Engineer: The target is a putative quinol monooxygenase from Alphaproteobacteria: MFAVTVTFQVDPSQITPFKAAMRINAQSTLTQEEGCRQFDVCTTPERPSEVFLYEIYDNEAAFKSHMTTSHFEAFGQATKGMVISKDVKLFSEVQR

The starting nanobody is: QVQLQESGGGLVQPGGSLRLSCAASGRISESDVMGWFRQAPGKGREFVASINELLGRKDYTDSVKGRFTISRDNAKNTMYLQMNNLKPEDTATYYCARDEFSSGPGFRSNAEHWGQGTQVTVSS

Structure prediction before any mutation:
């Protein structure tokens, strides 16, 4: 298994459309990518402009394939200019 | 917003070399695609090269393969384009660009953030 975490800080004026676009991206990833095992979109009222992703793929190749999909590209286009910062971390070892 | 600033352009003879730098004003994520475009007089802006560190991927337009090398120094928040064996047809304004969510066609057609450009002139 291969884990990916992403922390977005989003322009507060654009958080609502960002979350809508992310919901579509998450659902498309889970339904269209056989190699995606989990895709959680996490938020909290205490940090309303922060969005955290927890993603699990079969392997690193499945994650690289995710980044080449049309729904990943569509998410990027839909969210242009909305993200203040993004922090991505990769984990090659996952124990459950 | 992170701002991009190109440097290293200039006048060079055919067969010569230049190294372009693109400095970012803040941290650029390893997941961002960074790259170079160029615009010759009377032409549209064309893709030259891109780098995605997370994918371990570098892409080049065909006319520069084997002559140009893109690289990135994350500690310095700087991307480079090493241009060897320069030709008159490489004469252009070179722009660095960054996109947070594209590793393919979206970057090549419509990158999100751009620098101001640096002139490269290849002439005797």
């Amino acid at each position: 298994m291969f884990a990916v975490t992403v922390t977005f800080q989003v322009d507060p004026s654009q958080i609502t459309p960002f979350k809508a676009a992310m919901r579509i991206n998450a659902q498309s990833t889970l339904t269209q990518e056989e190699g995606c095992r989990q895709f959680d979109v996490c938020t909290t009222p205490e940090r309303p402009s922060e969005v955290f992703l927890y993603e699990i793929y079969d392997n690193e190749a499945a994650f690289k394939s995710h980044m080449t999909t049309s729904h990943f590209e569509a998410f990027g286009q839909a969210t242009k200019g909305m993200v203040i910062s993004k922090d991505v971390k990769l984990f090659s070892e996952v124990q459950r | 917003q992170v701002q991009l600033q190109e440097s290293g352009g200039g006048l060079v003879q055919p067969g010569g070399s230049l190294r372009l730098s693109c400095a970012a004003s803040g941290r650029i994520s390893e997941s961002d695609v960074m790259g170079w475009f160029r615009q010759a007089p009377g032409k549209g802006r064309e893709f030259v090269a891109s780098i995605n560190e997370l994918l371990g991927r570098k892409d080049y337009t065909d006319s520069v393969k084997g002559r140009f090398t893109i690289s990135r120094d994350n500690a310095k928040n700087t991307m480079y384009l090493q241009m060897n064996n320069l030709k008159p047809e490489d004469t252009a304004t070179y722009y660095c660009a960054r996109d947070e969510f594209s590793s393919g066609p979206g970057f090549r057609s419509n990158a999100e953030h751009w620098g101001q450009g640096t002139q490269v002139t290849v002439s005797s």

Analyst: All structures and binding changes here come from a model's prediction of each variant's interface, not from measurement.

Engineer: Numbering each chain sequentially, the first step puts Asn52Val and Leu55Ala into the binder's CDR2. What happens?

Analyst: The variant ranks about level with the start, which remains the incumbent, our best design so far. A polar amide becomes hydrophobic and a leucine is shortened, but neither design has a reliable placement on the target, so there are no contacts to interpret.

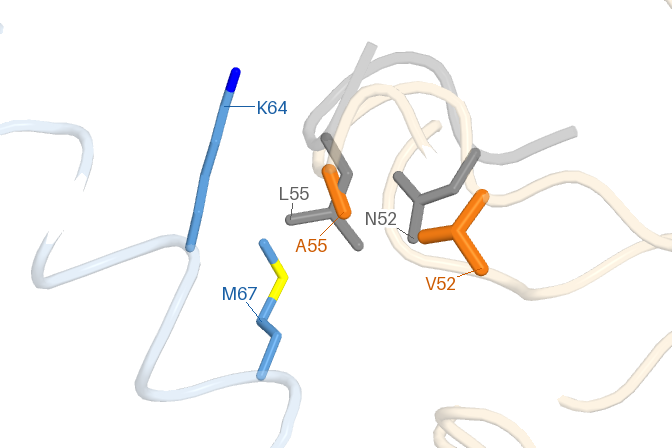
Binder substitutions Leu55Ala and Asn52Val, with old side chains in gray, new ones in orange, and target Lys64 and Met67 in blue. In every panel, a dashed line is a polar contact in that particular model; the discussion ignores those that don't recur across predictions.

Engineer: What about Asp99Tyr and Gly106Glu in CDR3?

Analyst: That pair ranks lower and is dropped. It trades an acid for an aromatic ring and a flexible glycine for an acid. With the binding geometry still uncertain, contacts cannot explain the decline.

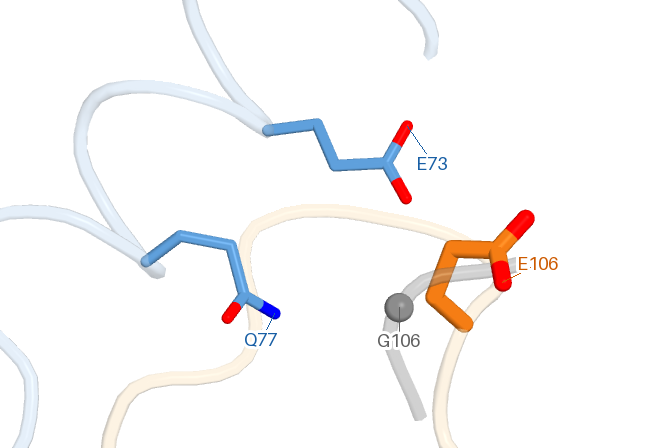
Binder Gly106Glu with target Glu73 and Gln77.

Engineer: And Ser31Thr in CDR1 with Glu100Val in CDR3?

Analyst: This design ranks higher and becomes the incumbent. The binder now has a credible pose, with Thr31 against the target's helical Phe63 and Met67. Its Val100 rests on target Val83 and Lys86 and forms a backbone hydrogen bond to that lysine. Both substitutions add nonpolar character, which plausibly suits these surfaces, but neither can be credited alone.

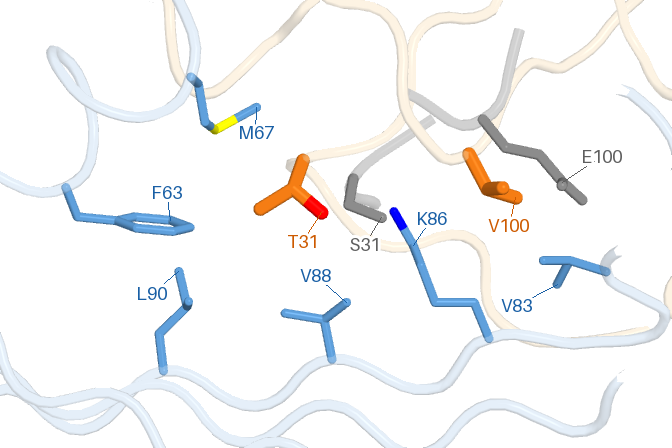
Binder Ser31Thr and Glu100Val with target Phe63, Met67, Val83, Lys86, Val88 and Leu90.

Engineer: Next come Phe101Leu and Asn110Gly, both in CDR3.

Analyst: Together they are predicted to be helpful, and both carry forward. Binder Phe101 lies against target Phe8, Phe75, Gly76 and Val83, whereas the leucine meets a different hydrophobic patch, formed by Phe63, Met67 and Val88. Binder position 110 keeps its backbone hydrogen bond to target Lys80. The binder's Leu54 also reaches target Met67, and its Ser103 reaches target Phe72, so the pair may let the loops settle more snugly.

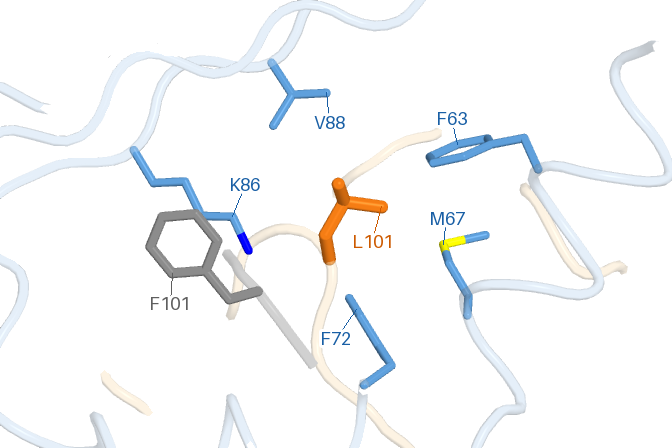
Phe101Leu, with the old binder laid onto the new pose, and target Phe63, Met67, Phe72, Lys86 and Val88.

Engineer: How do Ser109Glu and Glu112Tyr fare, further along CDR3?

Analyst: They rank far lower, so the incumbent stays. Its Ser109 hydrogen-bonds to target Lys80 and its Glu112 just grazes target Val83, while the variant cannot be placed reliably. A glutamate near a lysine might look attractive, but it may be too long to replace the serine here. The bulky tyrosine could equally be responsible.

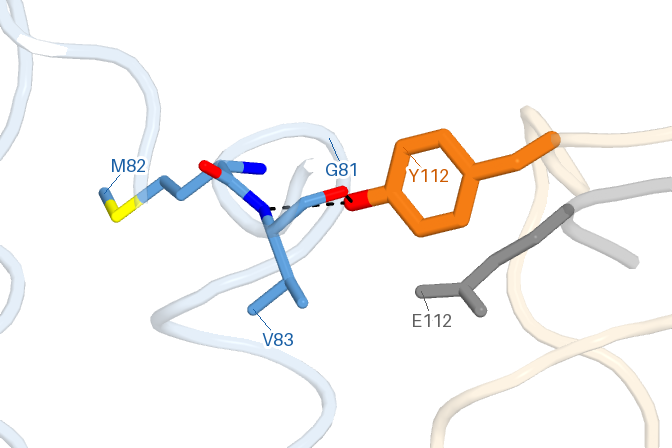
Binder Glu112Tyr with target Gly81, Met82 and Val83.

Engineer: What does Gly110Pro do on its own in that loop?

Analyst: It is predicted to be very harmful and is discarded. The binder's glycine makes a backbone hydrogen bond to target Lys80, and with proline no dependable pose remains. Proline restricts backbone angles and lacks an amide hydrogen, so it probably disrupts the local shape or bonding that this contact needs.

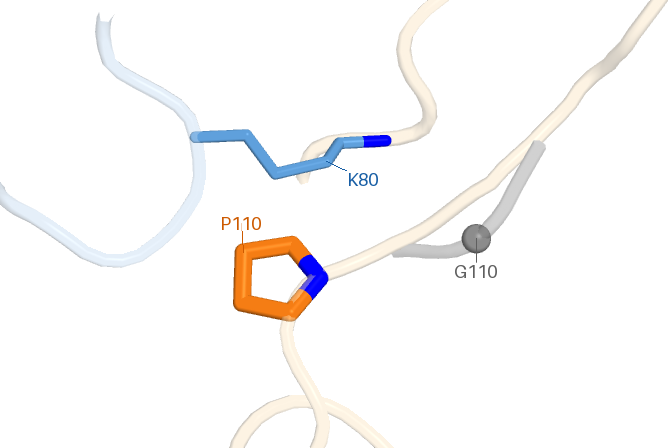
Gly110Pro, with the variant laid onto the earlier design's pose, and target Lys80.

Engineer: The next step combines Gly106Gln and Glu112Arg in CDR3.

Analyst: It ranks far below the incumbent, and neither substitution is kept. Binder Gly106 has backbone hydrogen bonds to target Glu73 and Lys80, and binder Glu112 only brushes target Val83. Afterwards the whole placement is uncertain. A long polar side chain may fit poorly against the target helix, or the charge reversal may be unfavorable.

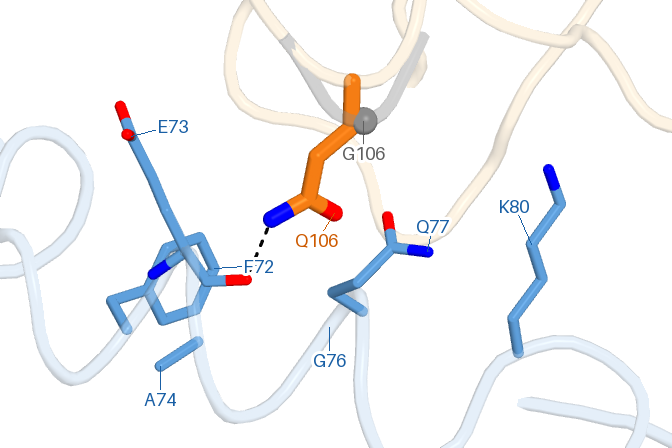
Binder Gly106Gln with target Phe72, Glu73, Gly76, Gln77 and Lys80.

Engineer: Staying in CDR3, what about Pro105Gly with Ser109Phe?

Analyst: The pair is predicted to be strongly harmful, leaving the incumbent in place. Binder Pro105 leans on target Glu73 and binder Ser109 bonds to target Lys80, but the variant has no trustworthy pose. Glycine loosens the backbone, and phenylalanine replaces a small hydrogen-bonding group with a large ring. Either could unsettle the loop.

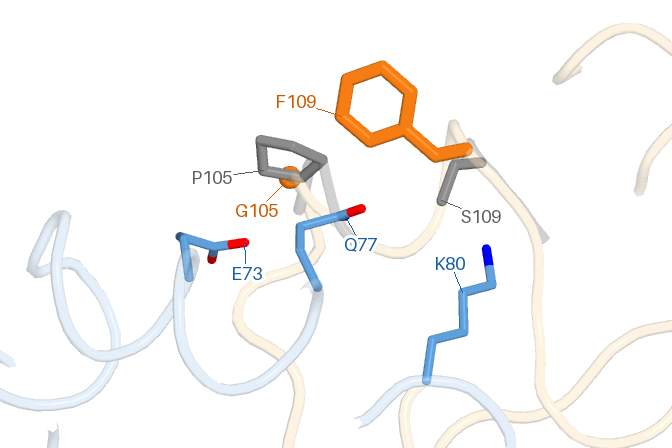
Binder Ser109Phe and Pro105Gly with target Glu73, Gln77 and Lys80.

Engineer: How about Leu55Phe in CDR2 and Val100Tyr in CDR3?

Analyst: The result ranks lower and is set aside. Binder Phe55 keeps the leucine's contacts with target Lys64 and Met67 and adds Thr68. Binder Tyr100 retains the packing and backbone bond at target Lys86 while reaching Val83 and Ser85. CDR1 gains contacts with target Leu90 and Phe63, but binder Ser103 and Pro105 come away from target Phe72 and Glu73. The larger rings may win contact in one place at the expense of CDR3's fit.

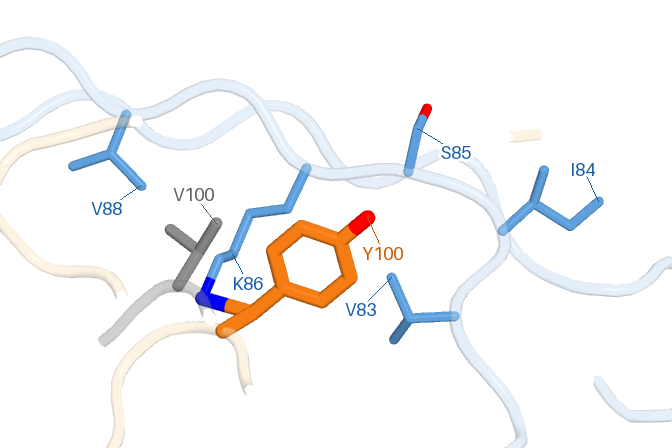
Binder Val100Tyr with target Val83, Ile84, Ser85, Lys86 and Val88.

Engineer: And Leu55Tyr with Leu101Lys, in those same two loops?

Analyst: This variant ranks much lower, and the incumbent holds. Binder Leu55 sits on target Lys64 and Met67, and binder Leu101 on target Phe63, Met67 and Val88. After the change, no clear pose emerges. Burying a charged lysine in that hydrophobic patch is a likely cost, though the tyrosine's share is unknown.

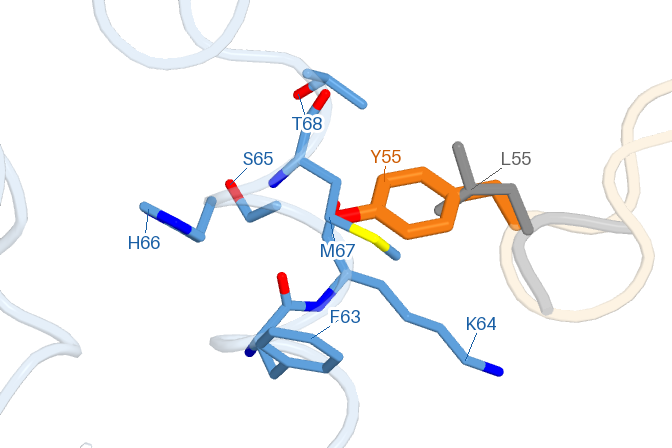
Leu55Tyr, with the variant laid onto the earlier design's pose, and target residues Phe63 through Thr68.

Engineer: What happens with Thr31Phe alone in CDR1?

Analyst: It is predicted to be harmful, so threonine stays. In this incumbent, Thr31 touches target Val88 and Leu90. The phenylalanine contacts target Phe63, Lys64, Met67 and Leu90, and the pose shifts. Binder Glu30 and Glu112 gain salt bridges to target Lys64 and Lys86 respectively, while binder Leu55 exchanges target Lys64 for Thr68. The ring seems to push the binder into a less favorable position despite the added contacts.

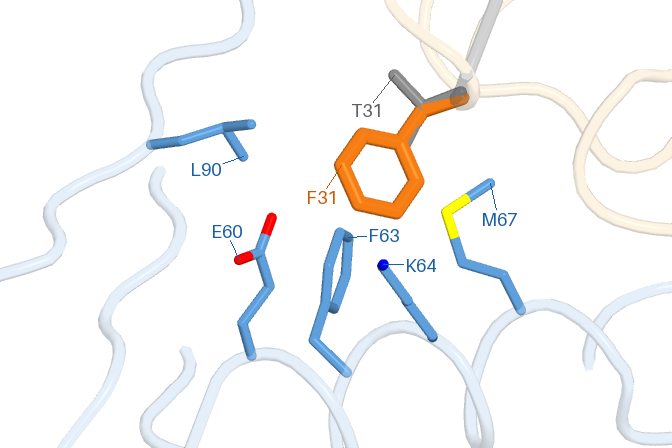
Thr31Phe, with the old binder laid onto the new pose, and target Glu60, Phe63, Lys64, Met67 and Leu90.

Engineer: What happens with Gly106Val alone in CDR3?

Analyst: It ranks higher, giving a new incumbent. The valine gives up the glycine's backbone hydrogen bond to target Glu73, keeps the one to Lys80, and nestles against Gly76 and Gln77. A glycine in a helix leaves a shallow hollow, which a compact hydrophobic side chain plausibly fills. Elsewhere, binder Leu101 gains a backbone bond to target Lys86, and binder Glu30 touches target Leu90.

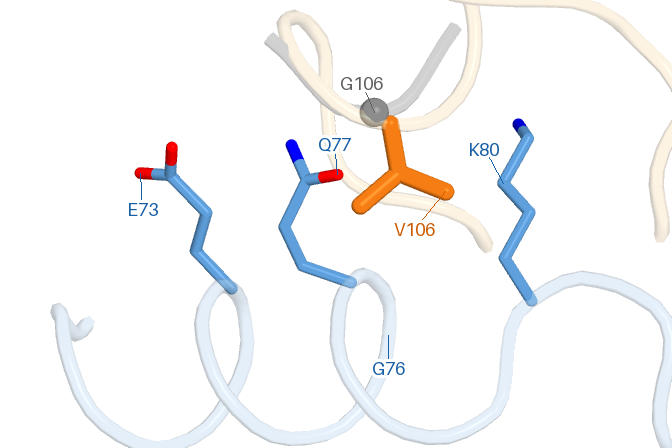
Binder Gly106Val with target Glu73, Gly76, Gln77 and Lys80.

Engineer: Next are Glu30Arg in CDR1 and Leu101Tyr in CDR3.

Analyst: The combination is predicted to be helpful, and both join the incumbent. Binder Glu30 sits near the like charge of target Glu60, whereas arginine forms a salt bridge with it. Binder Tyr101 keeps the leucine's contacts with target Phe63, Met67 and Val88 and its backbone bond to Lys86, and extends to Val6 and Phe72.

Binder Leu55, Val106 and Ser109 also gain contacts with target Thr68, Glu73 and Gln77 respectively, while binder Leu54 and Val100 lose some. Matched charges and fuller hydrophobic packing are both reasonable explanations, but this step cannot separate them.

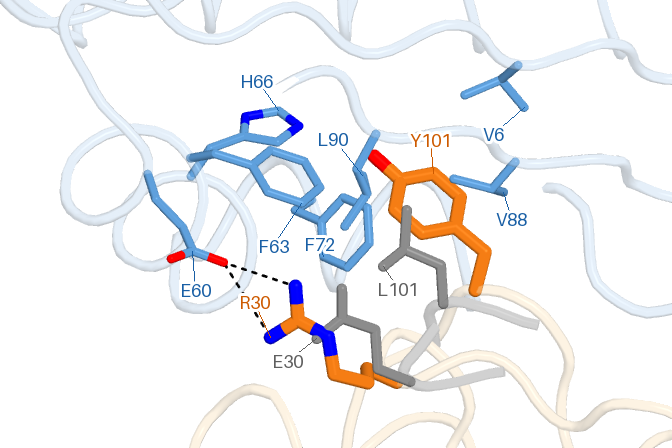
Binder Leu101Tyr and Glu30Arg with target Val6, Glu60, Phe63, Phe72, Val88 and Leu90.

Engineer: How do Glu53Val in CDR2 and Pro105Ala in CDR3 compare?

Analyst: They rank lower and are not adopted. Binder position 53 has no consistent target contact either way, and alanine touches target Glu73 as proline does. Despite some gains elsewhere, binder Leu55 and Tyr101 leave target Met67, and Tyr101 loses its backbone bond to target Lys86. The local contacts don't explain the result, so the effect may be indirect.

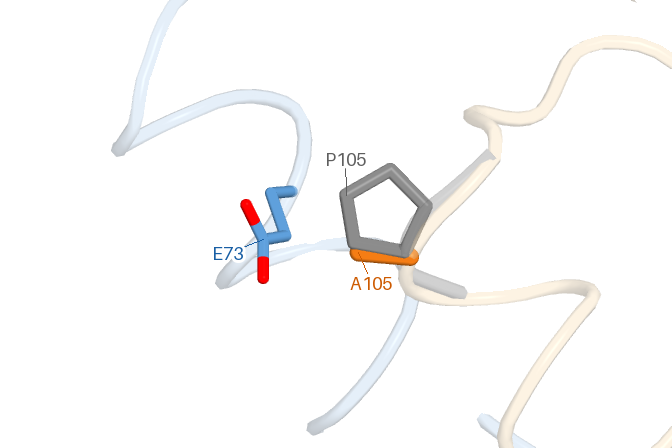
Binder Pro105Ala with target Glu73.

Engineer: What about Leu55Phe in CDR2, this time by itself?

Analyst: The substitution is predicted to be harmful, and leucine is retained. Both side chains lie against target Lys64, Met67 and Thr68, so the contacts offer no clear reason. Perhaps a flat, rigid ring follows this helix surface less well.

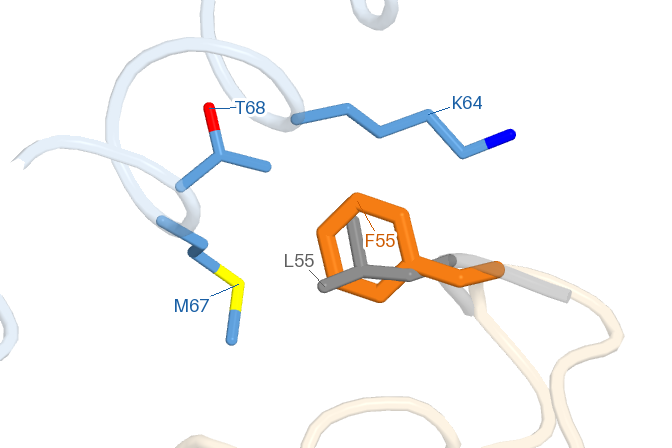
Binder Leu55Phe with target Lys64, Met67 and Thr68.

Engineer: And Arg57Lys in CDR2 together with Pro105Ala in CDR3?

Analyst: These are predicted to be harmless but bring no clear gain, so the incumbent is unchanged. The lysine loses the arginine's contact with target Thr68, while the alanine still meets target Glu73. Since Pro105Ala is tolerated here, Glu53Val is the likelier cause of the decline when those two are paired, although neither is tested alone.

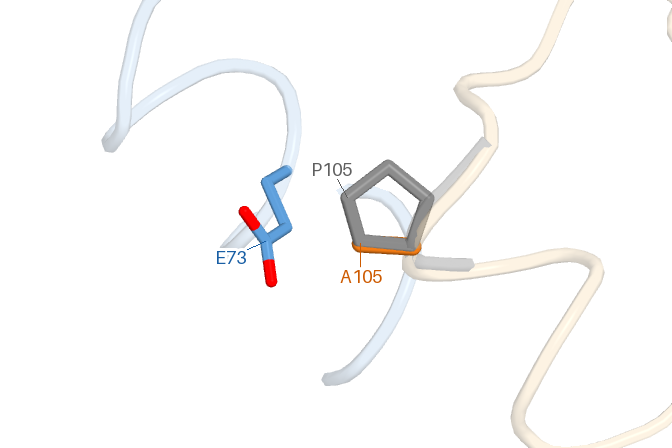
Binder Pro105Ala shown with the target's Glu73.

Engineer: What follows from Leu54Ile in CDR2 and Ser103Arg in CDR3?

Analyst: The design ranks far lower and is rejected. Binder position 54 moves from target Phe63 and Lys64 to Met67. The arginine keeps the serine's contact with target Phe72 and adds a hydrogen bond to the backbone of Met67, but binder Tyr101 loses its backbone bond to target Lys86. The altered branching or the arginine's bulk may pull CDR3 out of alignment with that strand.

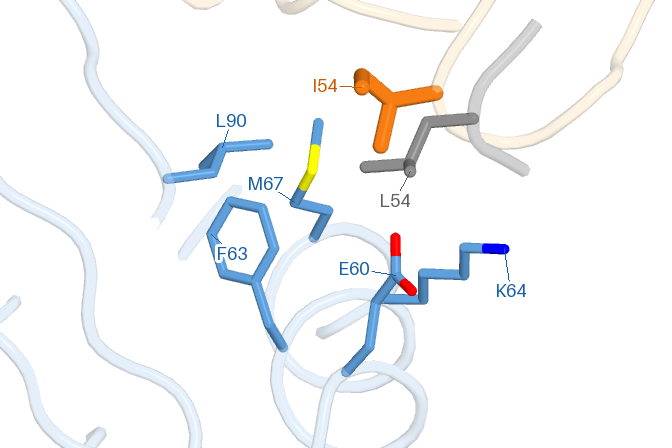
Binder Leu54Ile with target Glu60, Phe63, Lys64, Met67 and Leu90.

Engineer: How about Val100Leu and Val106Ala in CDR3?

Analyst: Though chemically modest, they are predicted to be very harmful, and both valines stay. Binder Leu100 preserves the packing and backbone bond at target Lys86. Binder Ala106 still touches target Gly76 and bonds to Lys80, but no longer reaches Glu73 or Gln77. The backbone bond from binder Tyr101 to target Lys86 disappears again. Thinner packing on the helix may contribute, as may the longer side chain next to Tyr101.

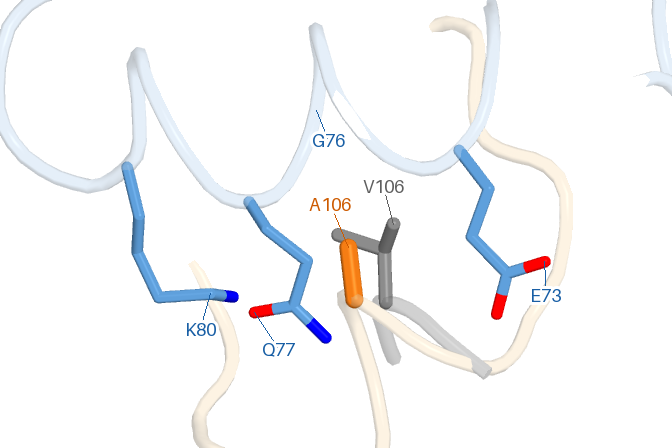
Binder Val106Ala with target Glu73, Gly76, Gln77 and Lys80.

Engineer: And Val106Leu with Gly110Arg in the same loop?

Analyst: That variant ranks much lower, so the incumbent stands. Leucine retains only the valine's contact with target Glu73, while arginine lies on target Gly76 and Lys80. Both positions lose their backbone bonds to Lys80. Binder Ser109 also lets go of that lysine, binder Ser103 leaves target Phe72, and binder Tyr101 loses its bond to target Lys86. The combined bulk probably displaces the loop.

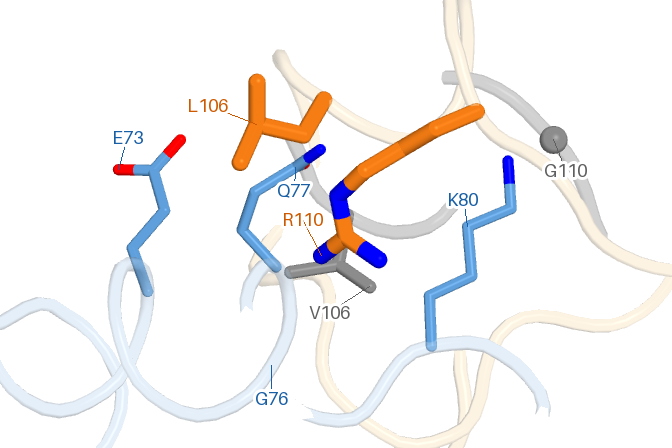
Binder Val106Leu and Gly110Arg with target Glu73, Gly76, Gln77 and Lys80.

Engineer: Which design comes out best overall?

Analyst: The incumbent carrying Glu30Arg, Ser31Thr, Glu100Val, Phe101Tyr, Gly106Val and Asn110Gly, with position 101 changed by way of leucine. It ranks far higher than the start, and its interface is predicted with confidence.

Its sequence is: QVQLQESGGGLVQPGGSLRLSCAASGRISRTDVMGWFRQAPGKGREFVASINELLGRKDYTDSVKGRFTISRDNAKNTMYLQMNNLKPEDTATYYCARDVYSSGPVFRSGAEHWGQGTQVTVSS

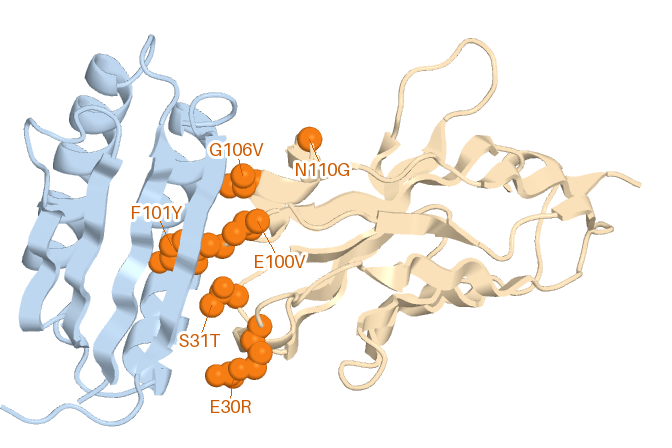
The whole final complex, with the target in pale blue, the binder in pale orange, and side chains that differ from the start as orange spheres.

Engineer: So what does this target want from a binder?

Analyst: The predictions favor hydrophobic packing around target Phe63, Met67, Phe72 and Val88, with the binder's Tyr101 at the center and its Thr31, Leu54 and Leu55 alongside. At the edges, binder Arg30 complements target Glu60, and binder Glu112 pairs with target Lys86.

They also favor a CDR3 anchored by backbone hydrogen bonds, from Val100 and Tyr101 to target Lys86 and from Val106 and Gly110 to target Lys80. Compact residues suit the target helix: binder Ser103 and Pro105 rest on it, Ser109 hydrogen-bonds to it, and Val106, the only gain isolated by a single substitution, covers target Gly76.

They disfavor phenylalanine at binder positions 31 and 55 and proline at 110. Less certainly, because the substitutions come in pairs, they disfavor a charge at 101, larger side chains at 100, 103 and 109, and resizing the valine at 106. Extra bulk appears useful only where it fills available space and preserves the loop's backbone bonds.